Target, a DUF3768 domain-containing protein from Alphaproteobacteria: MDASSHEQSTLIRDMNDAFRRTFAGGLVMTTQGVRDLPNDRQRQLLQALRSFNEFSEDNDPYGEHDFGAVTVGDDRFFWKIDYYDTDLAGHSPDATDPAVTRRVMTLMRADEY

Starting minibinder: PDKEVYRRYLEEIRRNPEFGVEILEIGDDSFIVKYKGKYYVVEVVEIFVDEKGNPLAILMRIVPNNDELYHSLGLIFHQLRQ

Structure prediction before any mutation:
Amino acid sequence: MDASSHEQSTLIRDMNDAFRRTFAGGLVMTTQGVRDLPNDRQRQLLQALRSFNEFSEDNDPYGEHDFGAVTVGDDRFFWKIDYYDTDLAGHSPDATDPAVTRRVMTLMRADEY
Amino acid sequence: PDKEVYRRYLEEIRRNPEFGVEILEIGDDSFIVKYKGKYYVVEVVEIFVDEKGNPLAILMRIVPNNDELYHSLGLIFHQLRQ
Repeated sequence: MDASSHEQSTLIRDMNDAFRRTFAGGLVMTTQGVRDLPNDRQRQLLQALRSFNEFSEDNDPYGEHDFGAVTVGDDRFFWKIDYYDTDLAGHSPDATDPAVTRRVMTLMRADEY
Repeated sequence: PDKEVYRRYLEEIRRNPEFGVEILEIGDDSFIVKYKGKYYVVEVVEIFVDEKGNPLAILMRIVPNNDELYHSLGLIFHQLRQ
């Protein structure tokens, strides 16, 4: 039971890492606060997101790599990955199965969270 | 090459409008959209592509800002990649 739960978390983490690093396999969204940034700042944010690796037990207790904070210049941002069903109507029935899951990654300013 | 695939995607959206998004003009770094009776300029900041040149993500700014239009465009581009 514990090993199976750990295997699911590892699979989810690997899918989330691949999605965050490549943008493949899901939908990447930004909030108005991010879109209002100067173009160079938006580019820096996405680059920092793709290279993000600052996970810890405090901020990622289940090891899924589905949330993080990134600082660009003096501004702090959050990103998160949510697992929807294919209709975007509710939560995915199985986040380990891409056939029934639509991953959505959202980038936002820290003050929009 | 990235601009040509991106342009073909926009031409496809123009021919097959969804979510109330009507593309009117397609430029090199921007396009004009009519949405719910209003006009918007979508400025393309960056295009991330796969190894075949297909768009994976499009970093864009909508002028004037409209979160609903942004989400609709995101869904449209995602569906085209499927």

All structures and rankings here were computed, reflecting predicted interface quality with no experimental support.

## Candidate 1

The substitution p.Arg81Leu, in helix 2 of the binder, ranked lower than the starting design, which remained the parent. It replaced a long, positively charged side chain with a hydrophobic one. Neither sequence could be placed on the target with confidence, so no contacts were available to explain the difference.

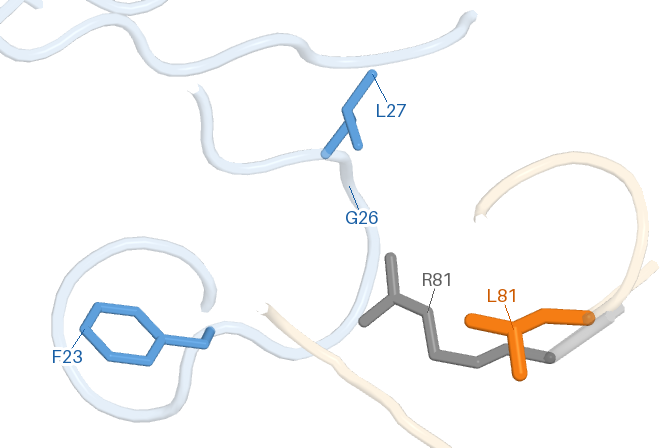
Binder p.Arg81Leu with target Phe23, Gly26 and Leu27; close-ups show the old side chain in gray, the new one in orange and target residues in blue. Each close-up shows one of several predicted models, with close polar atoms joined by dashes; a bond that most other predictions lack is treated as absent in the text.

## Candidate 2

Combining p.Phe48Gln + p.His78Asp gave a lower rank, and the parent was kept. The binder exchanged an aromatic ring in strand 3 for a polar amide and acquired a negative charge in helix 2. Its position on the target remained uncertain, and the decline could not be assigned to either substitution.

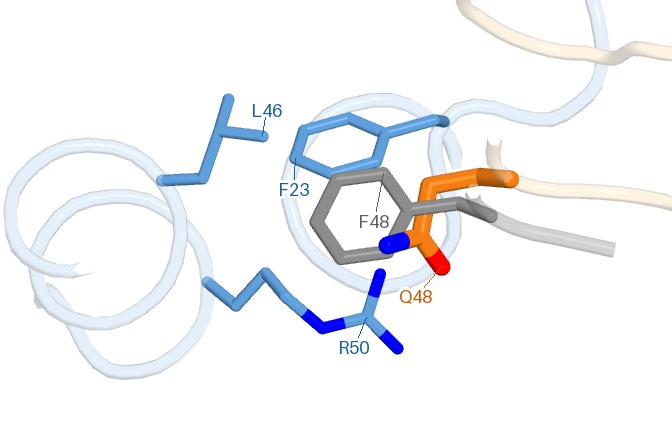
Binder p.Phe48Gln with target Phe23, Leu46 and Arg50.

## Candidate 3

With p.Phe48Tyr, in strand 3, the design ranked far higher and became the parent. The binder now adopted a defined position, with its Tyr48 resting against target Phe23 and Leu46. An aromatic ring suited this hydrophobic patch, but phenylalanine had offered one too. The added hydroxyl had no identified hydrogen-bond partner, so the contacts did not explain the size of the gain.

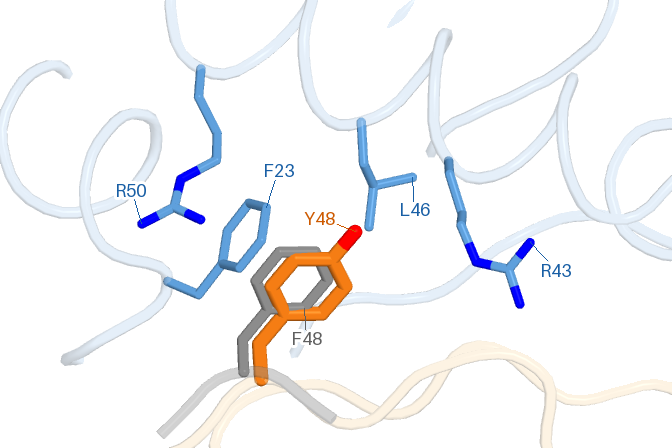
Binder p.Phe48Tyr with target Phe23, Arg43, Leu46 and Arg50.

## Candidate 4

The pair p.Tyr39Glu + p.Gly74Met ranked higher, and both substitutions were carried forward. Binder position 39, in strand 3, had no persistent target contact before or after. In helix 2, Gly74 had only grazed target Leu27, whereas Met74 lay against target Met29. Elsewhere, binder Tyr70 lost its packing against target Thr30, as did binder Leu75 against target Leu27 and Leu88. The added hydrophobic surface at position 74 plausibly outweighed these losses, although its effect was not isolated.

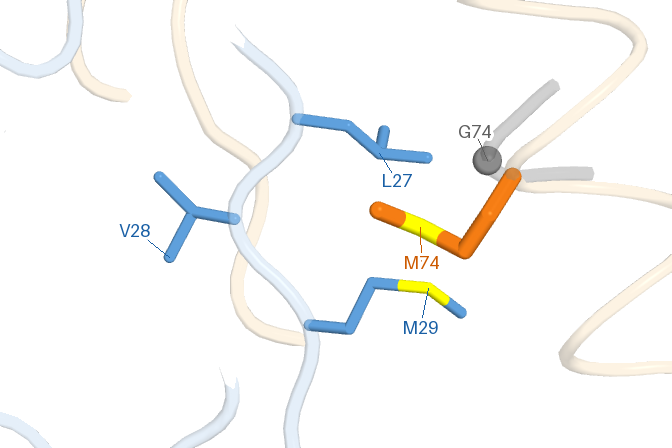
Binder p.Gly74Met with target Leu27, Val28 and Met29.

## Candidate 5

Introducing p.Lys3Gln + p.Arg81Leu produced a higher-ranking design, which became the parent. Binder position 3, in helix 1, made no lasting target contact in either form, and Leu81, like the arginine before it, only brushed target Gly26 and Leu27. Binder His78 gained packing against target Leu27, while binder Asn65 switched its hydrogen bond from target Gln32 to Asp36. The benefit may therefore have been indirect. Neither substitution could be credited separately, and p.Arg81Leu alone had ranked lower in the starting background.

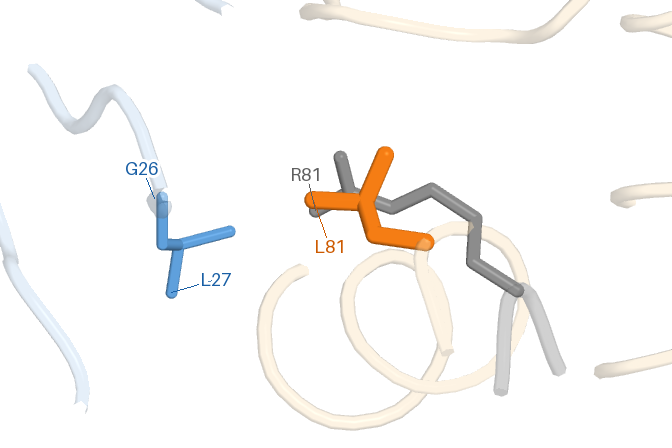
Binder p.Arg81Leu with target Gly26 and Leu27.

## Candidate 6

The helix 2 substitution p.Tyr70Arg ranked far lower and was discarded. In the parent, binder Tyr70 lay against target Met29, Thr30 and Arg35 and formed hydrogen bonds with Thr30, including to its backbone. With arginine, the binder could no longer be placed reliably. A flexible, charged side chain probably could not reproduce the combination of ring packing and hydrogen bonding, and it may also have been repelled by target Arg35.

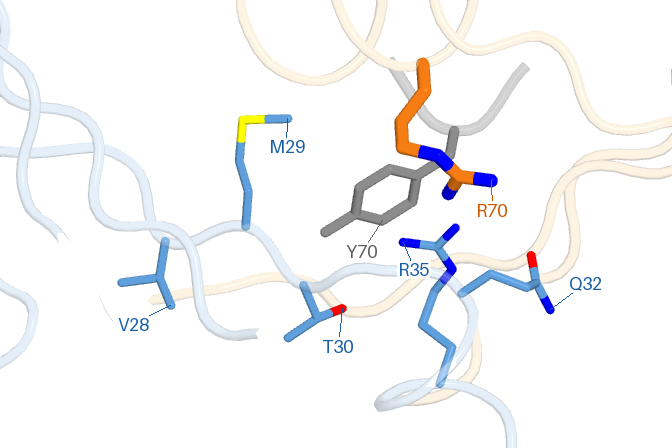
Binder p.Tyr70Arg with target Met29, Thr30, Gln32 and Arg35.

## Candidate 7

A design carrying p.Met74Tyr ranked lower, so methionine was retained. Binder Tyr74 preserved the packing against target Leu27 and Met29, extended it to Val28 and formed a hydrogen bond to the Val28 backbone. Binder Asn65 also gained a hydrogen bond to target Arg35. These additions did not account for the decline. One possibility was that the rigid ring fitted the site less comfortably than a flexible methionine.

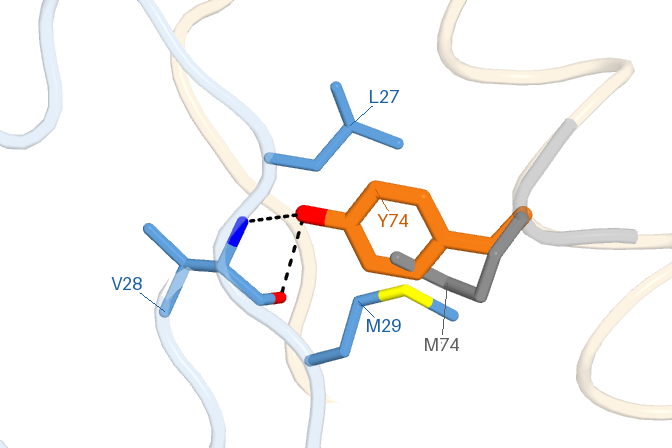
Binder p.Met74Tyr with target Leu27, Val28 and Met29.

## Candidate 8

After p.Leu56Val + p.Leu75Val, the rank was essentially unchanged and the parent stood. In strand 4, binder Val56 covered target Phe23 and Ala24 as leucine had. In helix 2, shortening binder residue 75 removed only a marginal contact with target Leu88. Both positions appeared to tolerate a smaller aliphatic side chain, presumably because the more substantial packing survived.

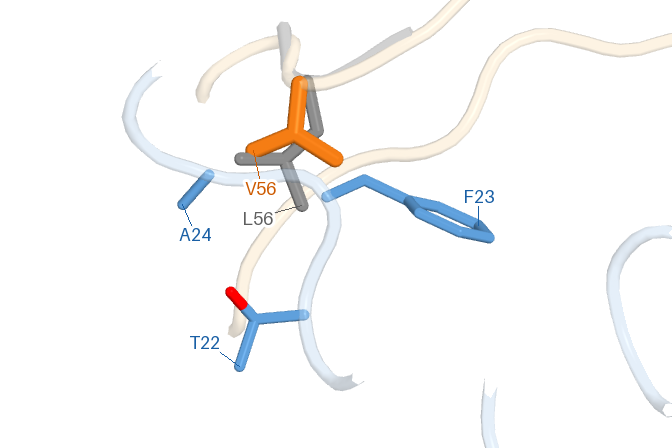
Binder p.Leu56Val with target Thr22, Phe23 and Ala24.

## Candidate 9

On its own, p.Tyr70Leu ranked far lower and was not kept. Binder Leu70 still met target Arg35 but lost the packing against Met29 and Thr30 and the hydrogen bonds to Thr30. Binder His78 gained a hydrogen bond to target Arg102, and binder Asn65 changed partners from target Asp36 to Arg35, without making up the deficit. Hydrophobic character alone thus seemed insufficient at position 70, where tyrosine supplied both reach and a polar tip.

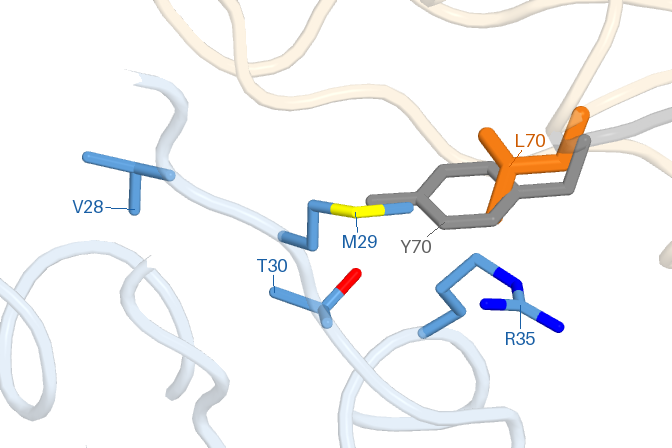
Binder p.Tyr70Leu with target Val28, Met29, Thr30 and Arg35.

## Candidate 10

Together, p.Leu56Phe + p.Met74Ile ranked far lower, and neither was adopted. Binder Phe56 stayed against target Phe23 but lost Ala24, while Ile74 met target Leu27 and Met29 as methionine had. A bulky ring may have fitted poorly at position 56, or the branched isoleucine may have suited helix 2 less well. The modest change in contacts did not distinguish these explanations.

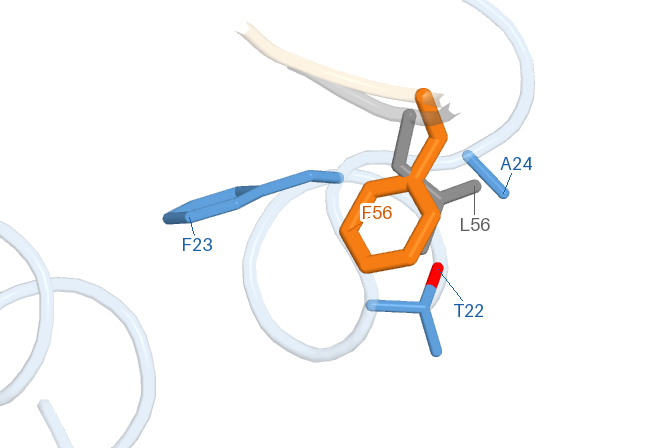
Binder p.Leu56Phe with target Thr22, Phe23 and Ala24.

## Candidate 11

The reversion p.Tyr48Phe ranked about level with the parent, which kept its tyrosine. Either ring at binder position 48 rested against target Phe23 and Leu46. The hydroxyl therefore appeared dispensable in this background, despite the large gain in candidate 3. The substitutions acquired since then may have made the modelled interface less sensitive to this small difference.

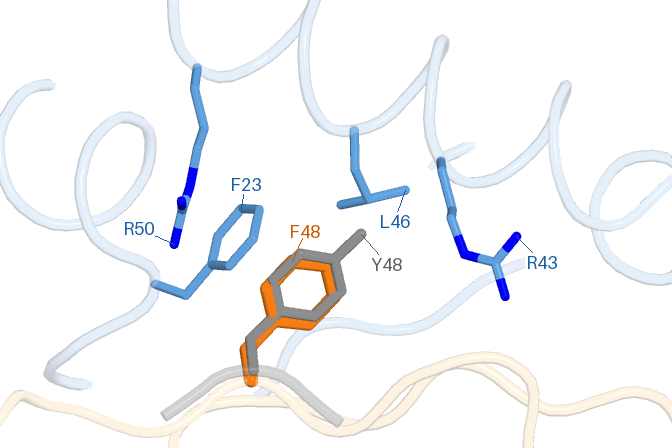
Binder p.Tyr48Phe with target Phe23, Arg43, Leu46 and Arg50.

## Candidate 12

In helix 2, p.His71Phe left the rank about the same and was not carried forward. Histidine and phenylalanine each lay against target Met29, and binder Asn65 added a hydrogen bond to target Arg35. A flat ring seemed adequate at this position, with no evident advantage from making it more hydrophobic.

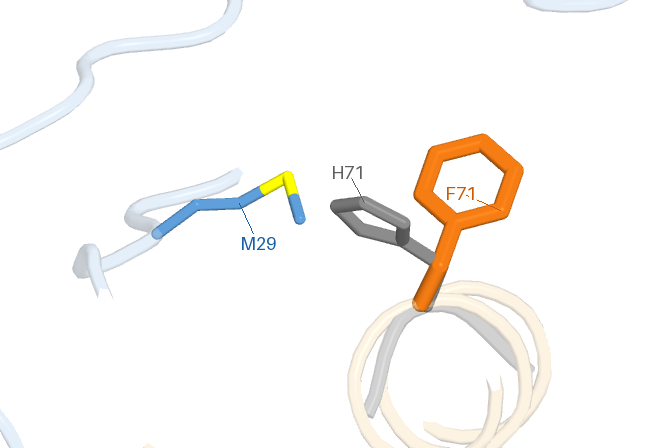
Binder p.His71Phe with target Met29.

## Candidate 13

The combination p.Leu56Phe + p.Arg61Glu, both in strand 4, ranked far lower and was rejected. Binder Arg61 had formed hydrogen bonds to target Asn39 and to the backbone of Arg35 and Leu37. Glutamate, which cannot donate to backbone carbonyls when charged, only skimmed target Arg35 and Asn39. Binder Phe56 contacted target Thr22 and Phe23 instead of Phe23 and Ala24.

Packing also disappeared between binder Tyr48 and target Phe23 and between binder Ala57 and target Val28, while binder Asn65 traded target Asp36 for Gln32 and Arg35. Losing the arginine's hydrogen bonds was a plausible cause, but p.Leu56Phe had also been present in candidate 10 and could have contributed to both declines.

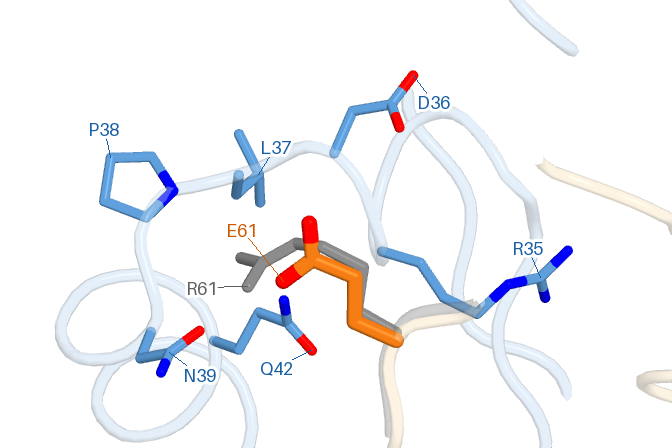
Binder p.Arg61Glu with target Arg35, Asp36, Leu37 and Asn39.

## Candidate 14

The loop substitution p.Asn65Arg ranked on a par with the parent and did not replace it. Binder Arg65 remained against target Gln32 and turned the hydrogen bond with target Asp36 into a salt bridge. Pairing these charges brought no clear benefit, perhaps because the attraction was offset by the cost of ordering a long side chain and displacing water.

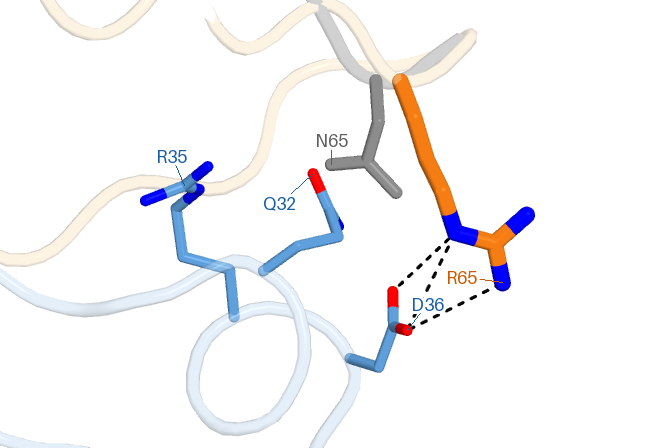
Binder p.Asn65Arg with target Gln32, Arg35 and Asp36.

## Candidate 15

With p.Ala57Met + p.Leu59Glu in strand 4, the design ranked far lower, leaving the parent in place. Binder residue 57 still contacted target Phe23 and Val28, and residue 59 still contacted target Gln42 and Leu46. Binder Asn65 moved its hydrogen bond from target Asp36 to Gln32. Because the substituted positions kept their neighbors, the problem probably lay in the quality of the fit. Methionine may have crowded a small space, glutamate may have been unfavorable beside target Leu46, or both.

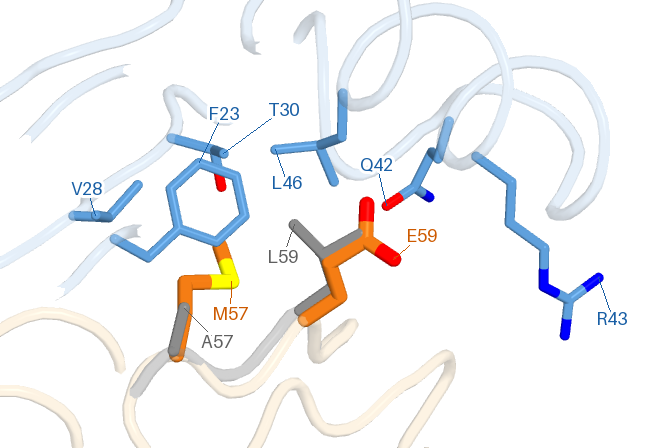
Binder p.Ala57Met + p.Leu59Glu with target Phe23, Val28, Gln42 and Leu46.

## Candidate 16

The helix 2 pair p.Tyr70Val + p.Leu81Ser ranked far lower and was set aside. Binder Val70 retained only the contact with target Arg35, and Ser81 lost the faint contact with target Gly26 and Leu27. Binder Leu75 replaced Met74 against target Leu27, binder Glu43 gained a hydrogen bond to target Asn39, and binder Asn65 shifted from target Asp36 to Gln32. The result agreed with the earlier replacements of Tyr70, although a contribution from Ser81 could not be excluded.

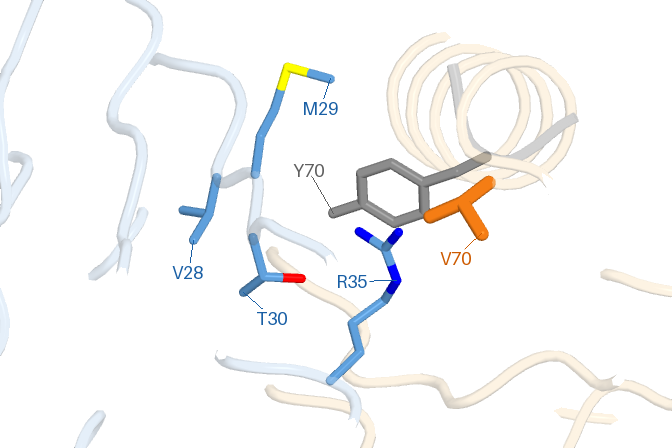
Binder p.Tyr70Val with target Val28, Met29, Thr30 and Arg35.

## Candidate 17

Tested singly, p.Ala57Leu ranked lower, and alanine was retained. Binder Leu57 met the same target residues, Phe23 and Val28. Binder Val45 gained packing against target Gln42, and binder Asn65 again exchanged target Asp36 for Gln32. The decline suggested limited room at position 57, where a methyl group may have let strand 4 sit closer to the target. This reading was also consistent with candidate 15.

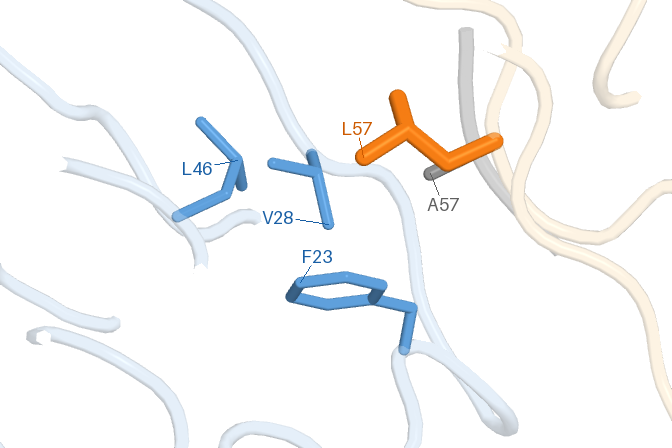
Binder p.Ala57Leu with target Phe23, Val28 and Leu46.

## Candidate 18

Applying p.Met74Ala + p.Phe77Ile to helix 2 gave a lower rank, and the parent was unchanged. Binder Ala74 still touched target Met29 but no longer reached Leu27, and Ile77 lost the glancing contact that phenylalanine had made with that same leucine. Binder Asn65 formed hydrogen bonds to target Gln32 and Arg35 in place of Asp36. Reduced coverage of target Leu27 was a reasonable explanation, though the substitutions were not separated.

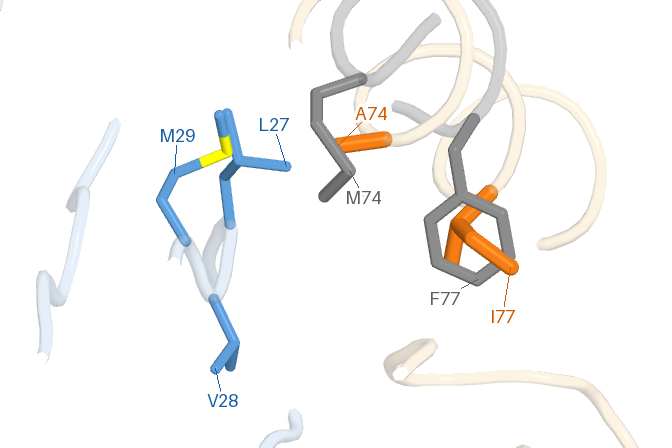
Binder p.Met74Ala + p.Phe77Ile with target Leu27, Val28 and Met29.

## Sequence and interface

Candidate 5 was the best design overall. It carried p.Lys3Gln + p.Tyr39Glu + p.Phe48Tyr + p.Gly74Met + p.Arg81Leu, ranked far higher than the start and had a confidently predicted interface.

Its sequence: PDQEVYRRYLEEIRRNPEFGVEILEIGDDSFIVKYKGKEYVVEVVEIYVDEKGNPLAILMRIVPNNDELYHSLMLIFHQLLQ

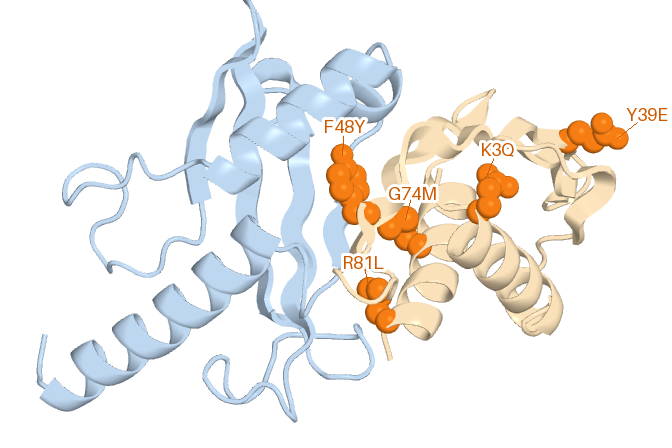
The whole final complex, with the target in pale blue, the binder in pale orange and side chains that differ from the start as orange spheres.

On binder helix 2, the predictions favored coverage of the target strand from Leu27 to Thr30. The clearest preference was for tyrosine at position 70, which combined packing with hydrogen bonds to target Thr30. Flexible, hydrophobic methionine was favored at 74, either histidine or phenylalanine served at 71, and His78 added contact with target Leu27.

On the binder strands, the predictions favored hydrophobic side chains sized to the target patch of Phe23, Ala24, Val28 and Leu46. This meant an aromatic ring at 48, leucine or valine at 56, alanine at 57 and probably leucine at 59. Among the polar contacts, arginine at 61 appeared worth preserving, and position 65 accepted asparagine or arginine. Binder Glu46 and Asp67 formed salt bridges with target Arg43 and Arg35, respectively, and binder Val45 made a backbone hydrogen bond to target Arg43, but these positions were never varied.

The predictions argued against replacing binder Tyr70, enlarging Ala57 or placing tyrosine at 74. On the less direct evidence of paired substitutions, they also disfavored phenylalanine at 56 and a negative charge at 59 or 61.